User: The target is a TetR family transcriptional regulator from Flavobacteriaceae.

Target sequence: MITQSKFEKRLLILETATKLFVERGFHATPTSAITKEAGMSAGILFHYFKTKDDLIVQLYVDLKMEFTGSVLKDVDTLKAGISKLRLIWLNSWKWGLENPLKFDFLRQADNSIYSEKIKSHPDIVEKYAWFCNYIETYKQERFVKNTDTIFIMNMMFGMIVAMVNQLRCKPELKTDTLFLEQAWEMFYNSLKP

Starting minibinder: SLKEIVDEFYELIKEYEENDDEDNEEIDEAIISLMRKMRFFSLANKAAGAEAVLEKLKEVLAS

Predicted starting complex, target first:
């Protein structure tokens, strides 16, 4: 017999919701469709998520933490400087390619009416502040432009989205070393002083 | 730090075990926040300690 934990049921709801929100959009996806697809009652979903908005925000926070953790994989084993930024770039678009539904969800939520509620979530605020301090160190060390840090982060993510979209359209580019080097150079040239 | 997260984990497990209300929303939210932090550390630097603590937490919540 399979015993589902409180944690496992929450994850199943979130996985189901990711798929349906990406396929149908937020407006066209009632929580009842999510519970039906997950094989769960509305009461079980309500135990974890008081509203559809809460579900969307909590899902975003979970996926954003996963993204930022994956982006920073092994970065701290490197010396400061452009090598860390190169690894962040590599990890970011690789994660987006390997996790298309999760990446698409994050992008859709960032461009939605939920954007402001997401930005105010304590875990998002905390991680954002941490990463801002990381970028500030690089500005002080003159590896990155001395301009608004939030704008830098927005530009970085925009270029990651563009890279993921390009590699989805032309998968052969994933092993094209000339293209990969040119893409990195365009990314860093946008950030360097 | 990982040490701070591990300390928070053991304090939370003690509180969870002392609380008979399985639907305590505040404790559940603290567990979820802790799991996010532990997963972040596991993904970011492959710390074996962080993965072991995350797996232990999943076992406790599965019971």
């Amino acid at each position: 017999m399979i015993t589902q934990s409180k944690f496992e049921k929450r994850l199943l709801i979130l996985e189901t919701a990711t798929k349906l929100f990406v396929e149908r959009g937020f407006h066209a996806t009632p929580t009842s469709a999510i519970t039906k697809e997950a094989g769960m009652s509305a009461g079980i979903l309500f135990h974890y998520f008081k509203t559809k908005d809460d579900l969307i925000v909590q899902l975003y926070v979970d996926l954003k933490m996963e993204f930022t953790g994956s982006v920073l994989k092994d970065v701290d084993t490197l010396k400061a400087g452009i090598s860390k930024l190169r690894l962040i770039w590599l990890n970011s678009w690789k994660w987006g390619l390997e996790n298309p539904l999760k990446f698409d969800f994050l992008r859709q939520a960032d461009n939605s009416i939920y954007s402001e509620k997401i930005k105010s979530h304590p875990d998002i605020v905390e991680k954002y502040a941490w990463f801002c301090n990381y970028i500030e160190t690089y500005k002080q060390e003159r590896f990155v432009k001395n301009t608004d840090t939030i704008f830098i982060m927005n530009m970085m993510f925009g270029m990651i989205v563009a890279m993921v979209n390009q590699l989805r359209c032309k998968p052969e580019l994933k092993t094209d070393t000339l293209f990969l080097e040119q893409a990195w150079e365009m990314f860093y040239n946008s950030l360097k002083p | 730090s990982l040490k701070e997260i591990v300390d928070e984990f053991y304090e939370l497990i003690k509180e969870y075990e002392e609380n008979d209300d399985e639907d305590n929303e505040e404790i559940d939210e603290a567990i979820i926040s802790l799991m996010r932090k532990m997963r972040f550390f596991s993904l970011a630097n492959k710390a074996a300690g962080a993965e072991a603590v995350l797996e232990k937490l999943k076992e406790v919540l599965a019971s």

Model: All structures and binding effects here are model predictions, so experiments might show something different.

User: The first mutant is A44E+A62L. Binder Ala44 packs and makes backbone hydrogen bonds around target Gly69, Leu72 and Asp74, while Ala62 grazes target Ser5. Is it affinity-enhancing, affinity-reducing or neutral?

Model: Affinity-reducing, by prediction. No reliable pose emerges. Glutamate may be too large for so close an approach, though either mutation could be responsible.

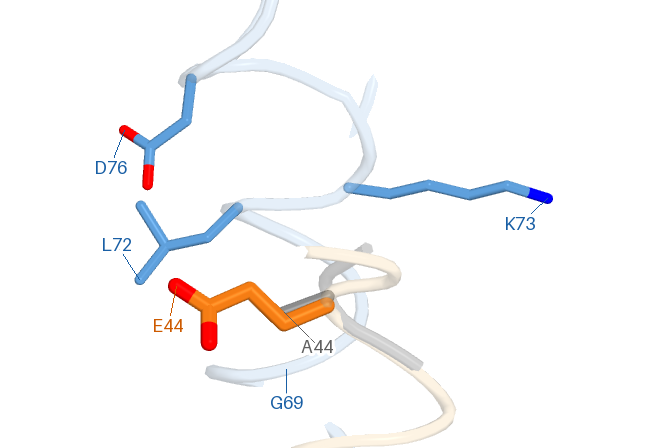
A44E beside target Gly69, Leu72, Lys73 and Asp76, with the old side chain gray, the new one orange and target residues blue. Here and below, any dashes link polar atoms that lie close in one sampled model; the text goes by what most predictions agree on, which may be fewer bonds.

User: Binder Glu22 hydrogen-bonds through its backbone to target Lys6, and Arg36 forms salt bridges with target Asp62 and Asp123. Would E22S+R36L hold on more firmly?

Model: No, less firmly in the model, with no dependable pose. Leucine cannot pair with those aspartates, a plausible cost, although Glu22 changes too.

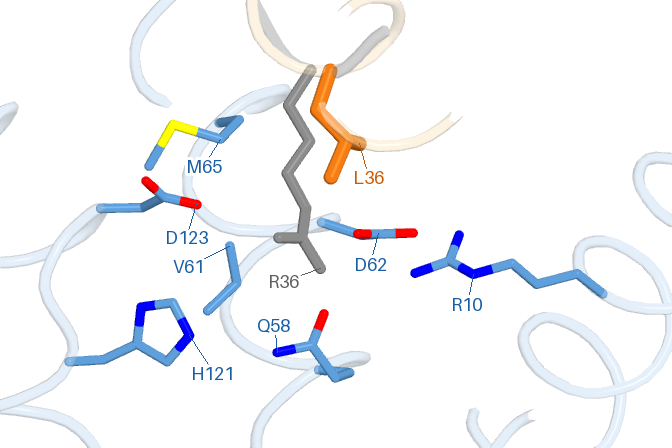
R36L among target Arg10, Gln58, Asp62, Met65 and Asp123.

User: Binder Asp28 forms a salt bridge with target Lys6. Would D28F bind less well than the working design?

Model: No, it is predicted to bind about as well. The ring packs against target Lys6, Arg10 and Tyr48, perhaps offsetting the lost bridge. The starting design stays.

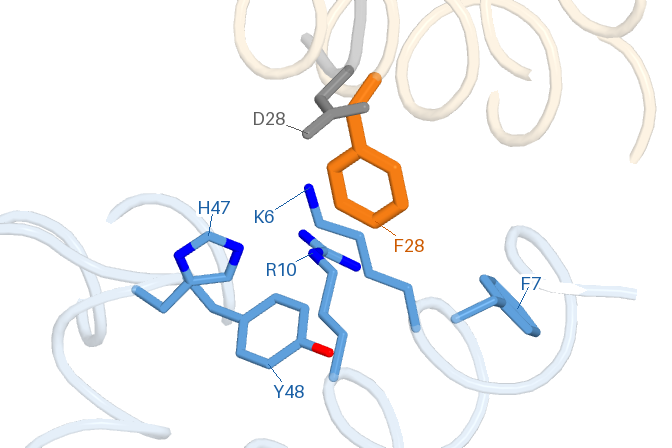
D28F near target Lys6, Phe7, Arg10 and Tyr48.

User: Binder Ile32 rests on target Arg10, and Arg36 bridges the two target aspartates. Is I32L+R36N a gain or a loss?

Model: A predicted loss, without a trustworthy pose. Short, neutral asparagine cannot make those salt bridges, so suspicion again falls on losing Arg36, though I32L may contribute.

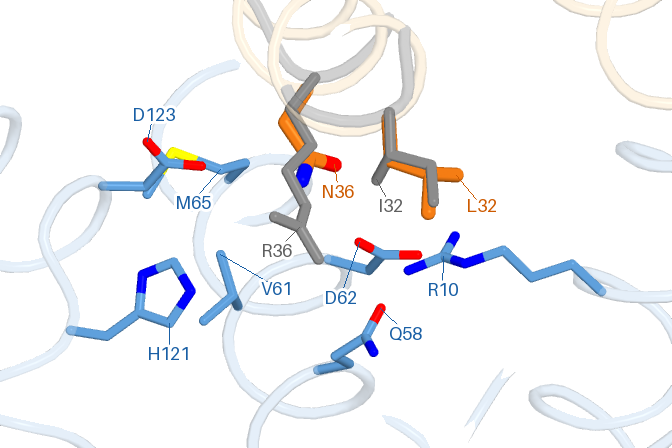
I32L+R36N laid onto the earlier pose, near target Arg10, Asp62 and Asp123.

User: Binder Leu43 lies against target Glu66 and Gly69, and Leu61 against target Phe7. How would L43Y+L61F change the interaction?

Model: It is expected to weaken it, and the placement becomes uncertain. Either larger ring might crowd its site.

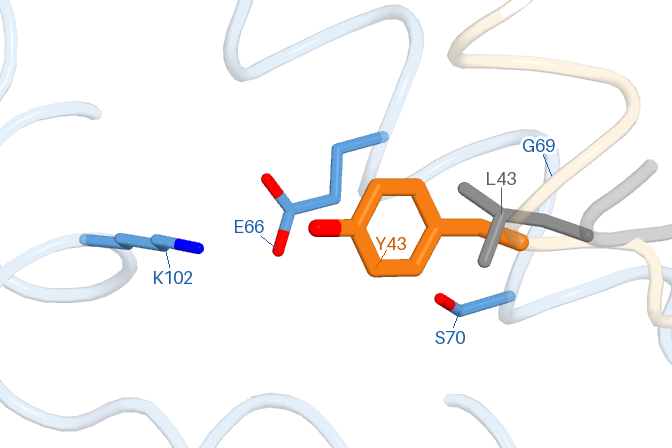
L43Y near target Glu66, Gly69 and Ser70.

User: I need a binder at least as good as the working design. Binder Phe40 packs on target Thr68, Gly69, Leu72 and Lys127. Does F40Y clear that bar?

Model: Yes, it roughly matches it in the predictions. Tyrosine keeps the packing and hydrogen-bonds to target Lys127, while binder Glu25 loses its salt bridge to target Lys50. The shared ring seems to be what matters. Phe40 stays.

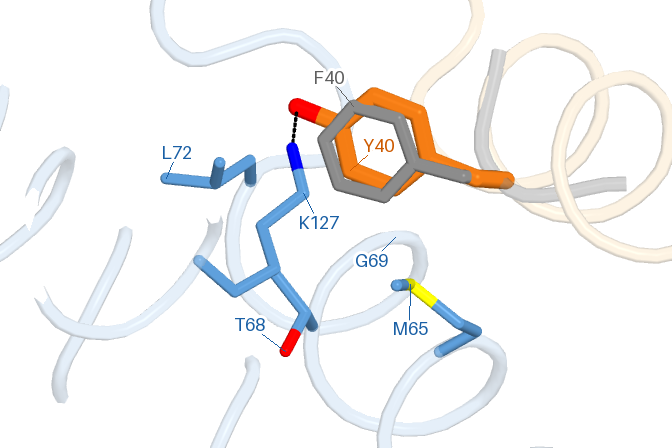
F40Y against target Thr68, Gly69, Leu72 and Lys127.

User: Binder Leu43 touches target Glu66 and Gly69, while loop residue Asn45 has no lasting contact. How would you classify L43N+N45G?

Model: Strongly affinity-enhancing, as computed, and it becomes the working design. Asn43 stays against target Gly69 and hydrogen-bonds to Ser70 and the Glu66 backbone. The binder's first helix also engages target Ser5 and Phe7. An amide probably suits the polar groups around position 43, but Gly45, though making no steady contact, may help by letting the loop bend.

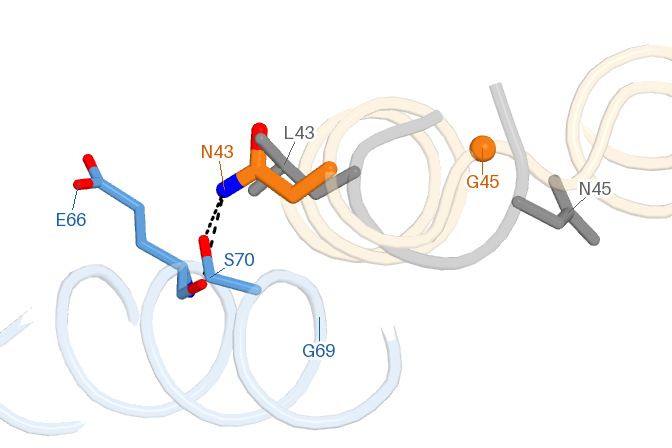
L43N+N45G with target Glu66, Gly69 and Ser70.

User: Binder Asp28 pairs with target Lys6, and Met35 packs on target Phe7. Would D28F+M35Y grip more firmly?

Model: No, far less firmly by prediction, and no convincing pose remains. Two added rings may be hard to accommodate in this design.

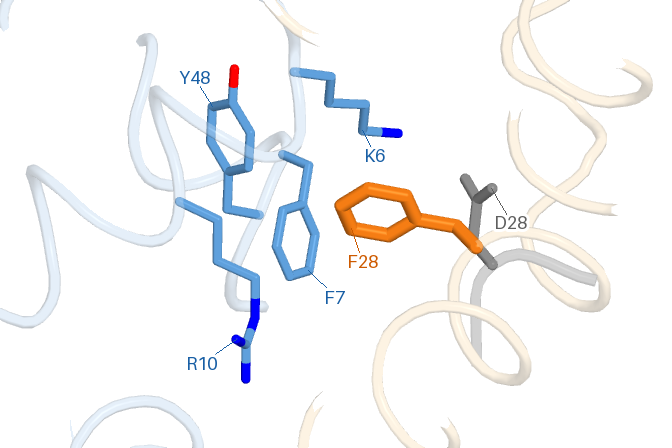
D28F beside target Lys6, Phe7, Arg10 and Tyr48.

User: Binder Ser1 has no steady contact, and Met35 leans on target Phe7. Would S1N+M35Q bind less well?

Model: Yes, much less well in the model, which finds no reliable pose. Glutamine's polar amide is probably a poor partner for Phe7, although S1N is not tested separately.

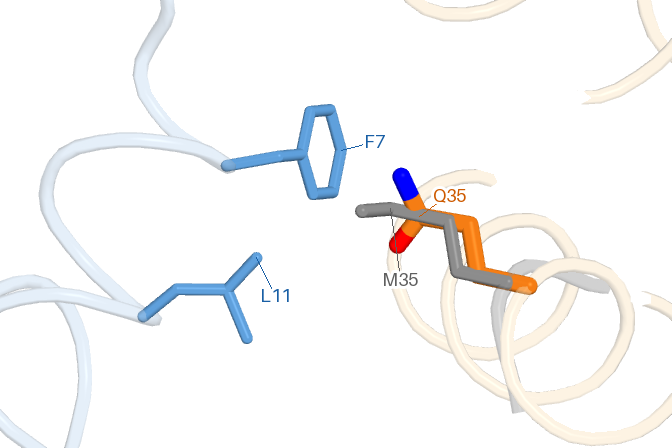
M35Q near target Phe7 and Leu11.

User: Binder Asp28 bridges to target Lys6, and Ile32 packs on target Phe7 and Arg10. Is D28W+I32Q a gain or a loss?

Model: A large predicted loss. The binder shifts, with Trp28 covering target Phe7, Arg10 and Leu11 and hydrogen-bonding to Gln58. Binder Gln32 only brushes the target, and Met35 leaves Phe7. The bulky indole may displace the helix, or glutamine may be a poor substitute for isoleucine's nonpolar packing.

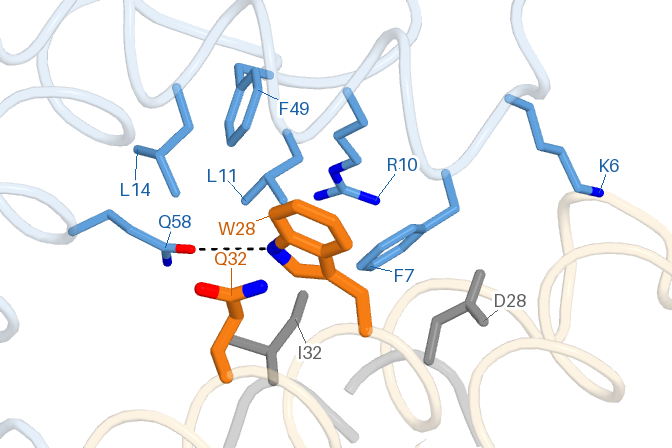
D28W+I32Q among target Phe7, Arg10, Leu11 and Gln58.

User: How would D28F alone, removing that Lys6 salt bridge, change the interaction now?

Model: It is predicted to weaken it greatly, despite being neutral in the starting design. Phe28 packs on target Lys6, Phe7, Arg10 and Tyr48, while binder Glu17 loses its packing on Phe7. These contacts do not readily explain so large a drop.

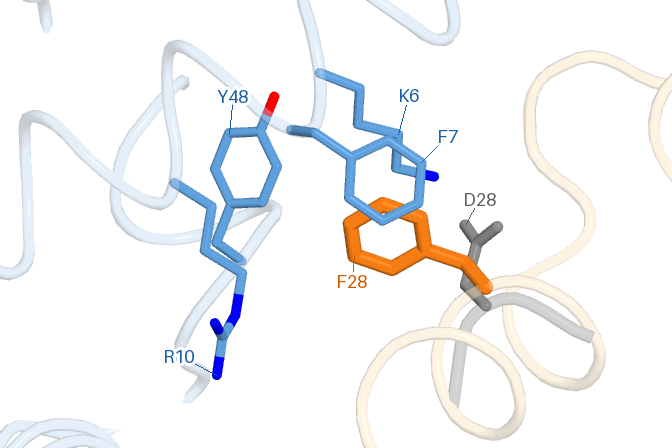
D28F against target Lys6, Phe7, Arg10 and Tyr48.

User: D28E lengthens the binder's acidic partner for target Lys6. Does it at least equal the working design?

Model: No, it falls far short in the predictions. Glu28 keeps the salt bridge and packs on Lys6, so the contacts leave this unexplained.

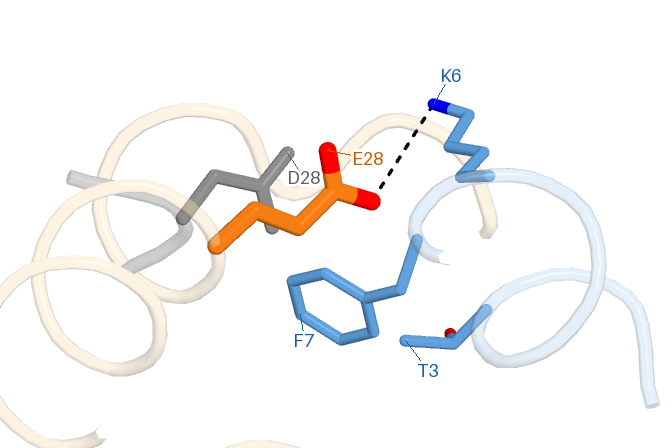
D28E near target Thr3, Lys6 and Phe7.

User: Binder Arg39 packs on target Glu66. Which class does R39V fall into?

Model: Affinity-enhancing in the model, so it joins the working design. Val39 still packs on Glu66, while binder Tyr16 leaves target Phe7. Arginine had no salt bridge here to lose, and a compact side chain may let the helix sit better.

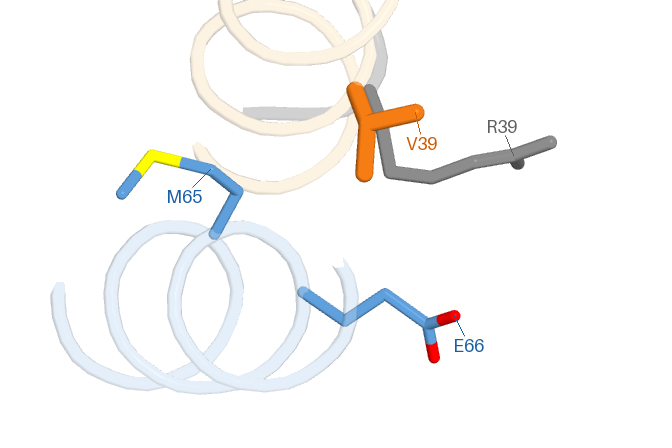
R39V beside target Met65 and Glu66.

User: With Val39 in place, binder Asp28 still pairs with target Lys6 and Met35 still touches Phe7. Would D28F+M35Y hold more firmly now?

Model: Yes, more firmly by prediction, and both are carried forward. Phe28 packs on target Lys6, Phe7, Arg10 and Tyr48, and Tyr35 on Phe7 and Leu11. Binder Tyr10 also reaches Phe7, and Val39 reaches target Met65. Only R39V separates this mutant from the earlier one with the same pair, so valine may allow a fit that accommodates both rings.

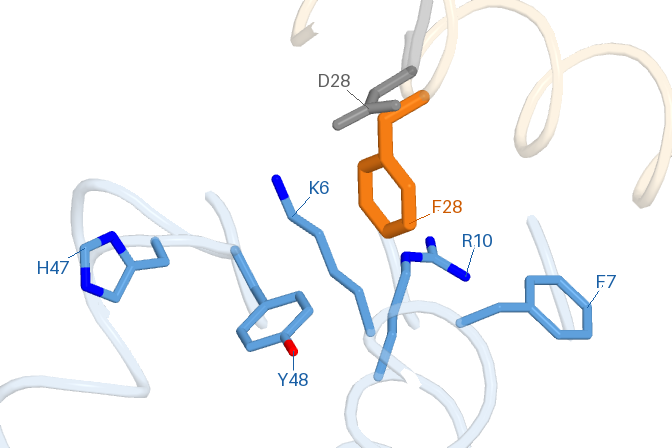
D28F among target Lys6, Phe7, Arg10 and Tyr48.

User: Binder Ile13 packs on target Phe7, and Val39 on target Met65 and Glu66. Would I13V+V39I bind less well?

Model: Yes, the predicted binding is far poorer. The pose shifts, Val13 meets target Thr3 instead, and binder Tyr10 loses Phe7. Ile39 keeps the same partners. Shortening position 13 may loosen the packing around Phe7, or enlarging 39 may nudge the helix.

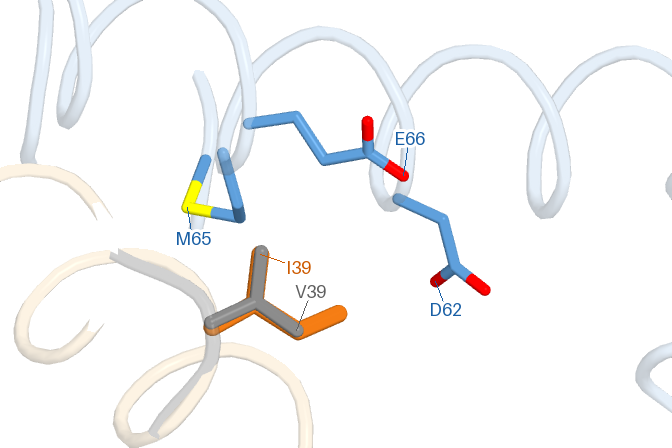
V39I near target Asp62, Met65 and Glu66.

User: Binder Phe40 now touches target Thr68, Gly69, Leu72, Lys127 and Trp130. Is F40N a gain or a loss?

Model: A large loss, as modelled. Asn40 hydrogen-bonds to target Thr68, Lys127 and the Met65 backbone, but the ring's packing is gone. Since tyrosine was tolerated earlier, this site seems to need aromatic bulk more than polar bonds.

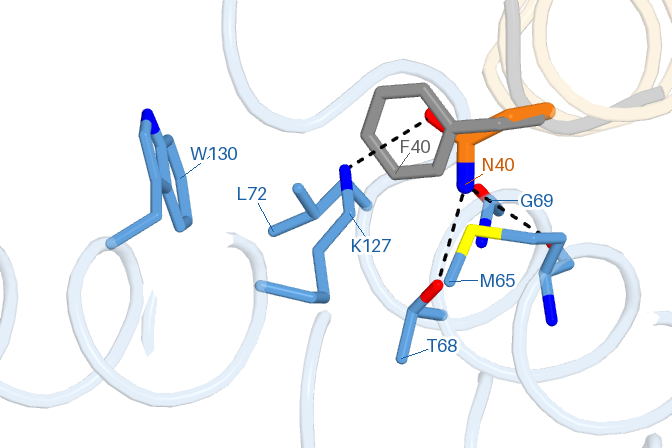
F40N among target Met65, Thr68, Leu72, Lys127 and Trp130.

User: Binder Ile13 touches target Phe7, and Phe28 spans target Lys6, Phe7, Arg10 and Tyr48. What would I13Y+F28N do to the interaction?

Model: It is expected to weaken it sharply. Tyr13 still meets Phe7, but Asn28 makes no steady contact, and binder Tyr10, Ile31 and Ile32 all lose Phe7. Removing one ring or adding the other could disrupt this cluster.

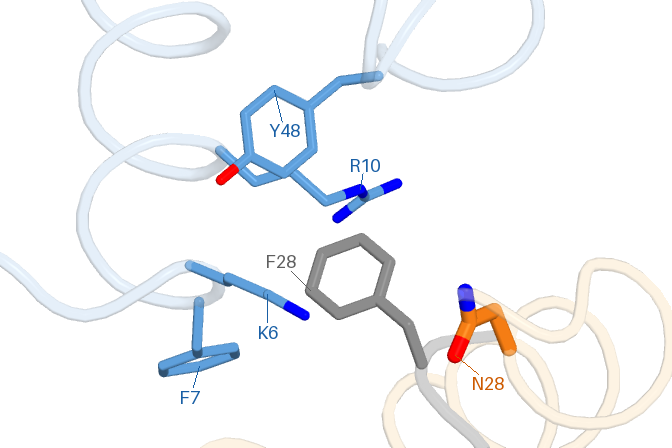
F28N near target Lys6, Phe7, Arg10 and Tyr48.

User: Binder Glu25 now has no stable contact, and Phe41 only skims target Trp130. Does E25D+F41L measure up to the working design?

Model: No, it is predicted to fall far short. Asp25 gains a salt bridge to target Lys6, but Leu41 makes no steady contact, the pose shifts, and binder Tyr10 and Ile13 leave Phe7. The new bridge may pull the binder out of place, or Phe41 may support its fold.

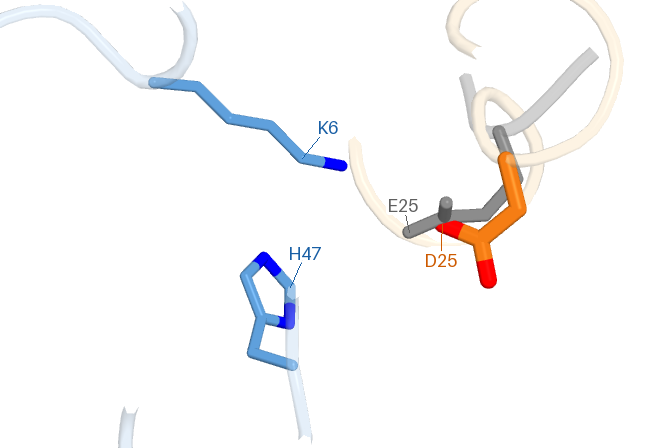
E25D near target Lys6 and His47.

User: Which design is best overall, and what does this target want?

Model: The best carries D28F+M35Y+R39V+L43N+N45G, with a confidently modelled interface and far better predicted binding than the start.

Final sequence: SLKEIVDEFYELIKEYEENDDEDNEEIFEAIISLYRKMVFFSNAGKAAGAEAVLEKLKEVLAS

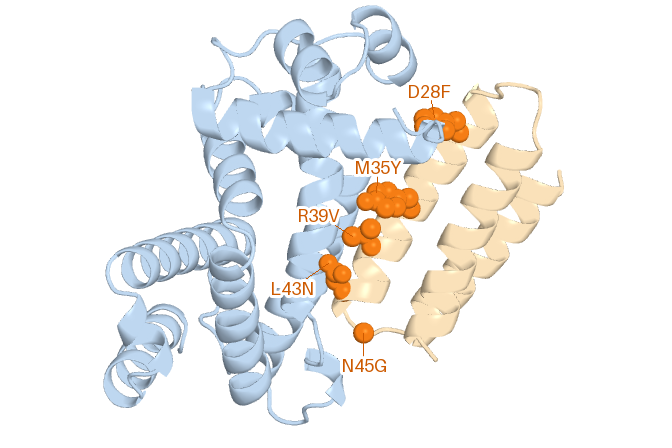
The final complex, with the target pale blue, the binder pale orange and side chains that differ from the start as orange spheres.

The predictions favor surrounding target Phe7 with nonpolar and aromatic groups: binder Tyr10, Ile13, Phe28, Ile31, Ile32 and Tyr35, with Glu17 hydrogen-bonding alongside. The rings at 28 and 35 help as a pair, and only once Val39 is present.

Further along the binder's second helix, they favor Arg36 facing target Asp62 and Asp123, compact Val39 against Met65 and Glu66, and an aromatic ring at 40 against Leu72, Lys127 and Trp130. Asn43, introduced with Gly45, supplies hydrogen bonds near target Ser70, while small Ala44 lies close to Gly69.

They disfavor trading the ring at 40 for a small polar group. Replacing Arg36, putting glutamine at 32 or 35, and enlarging 43 or 44 also look risky, though that evidence comes from paired mutations. Above all, avoid giving up packing around target Phe7 for an extra hydrogen bond or salt bridge.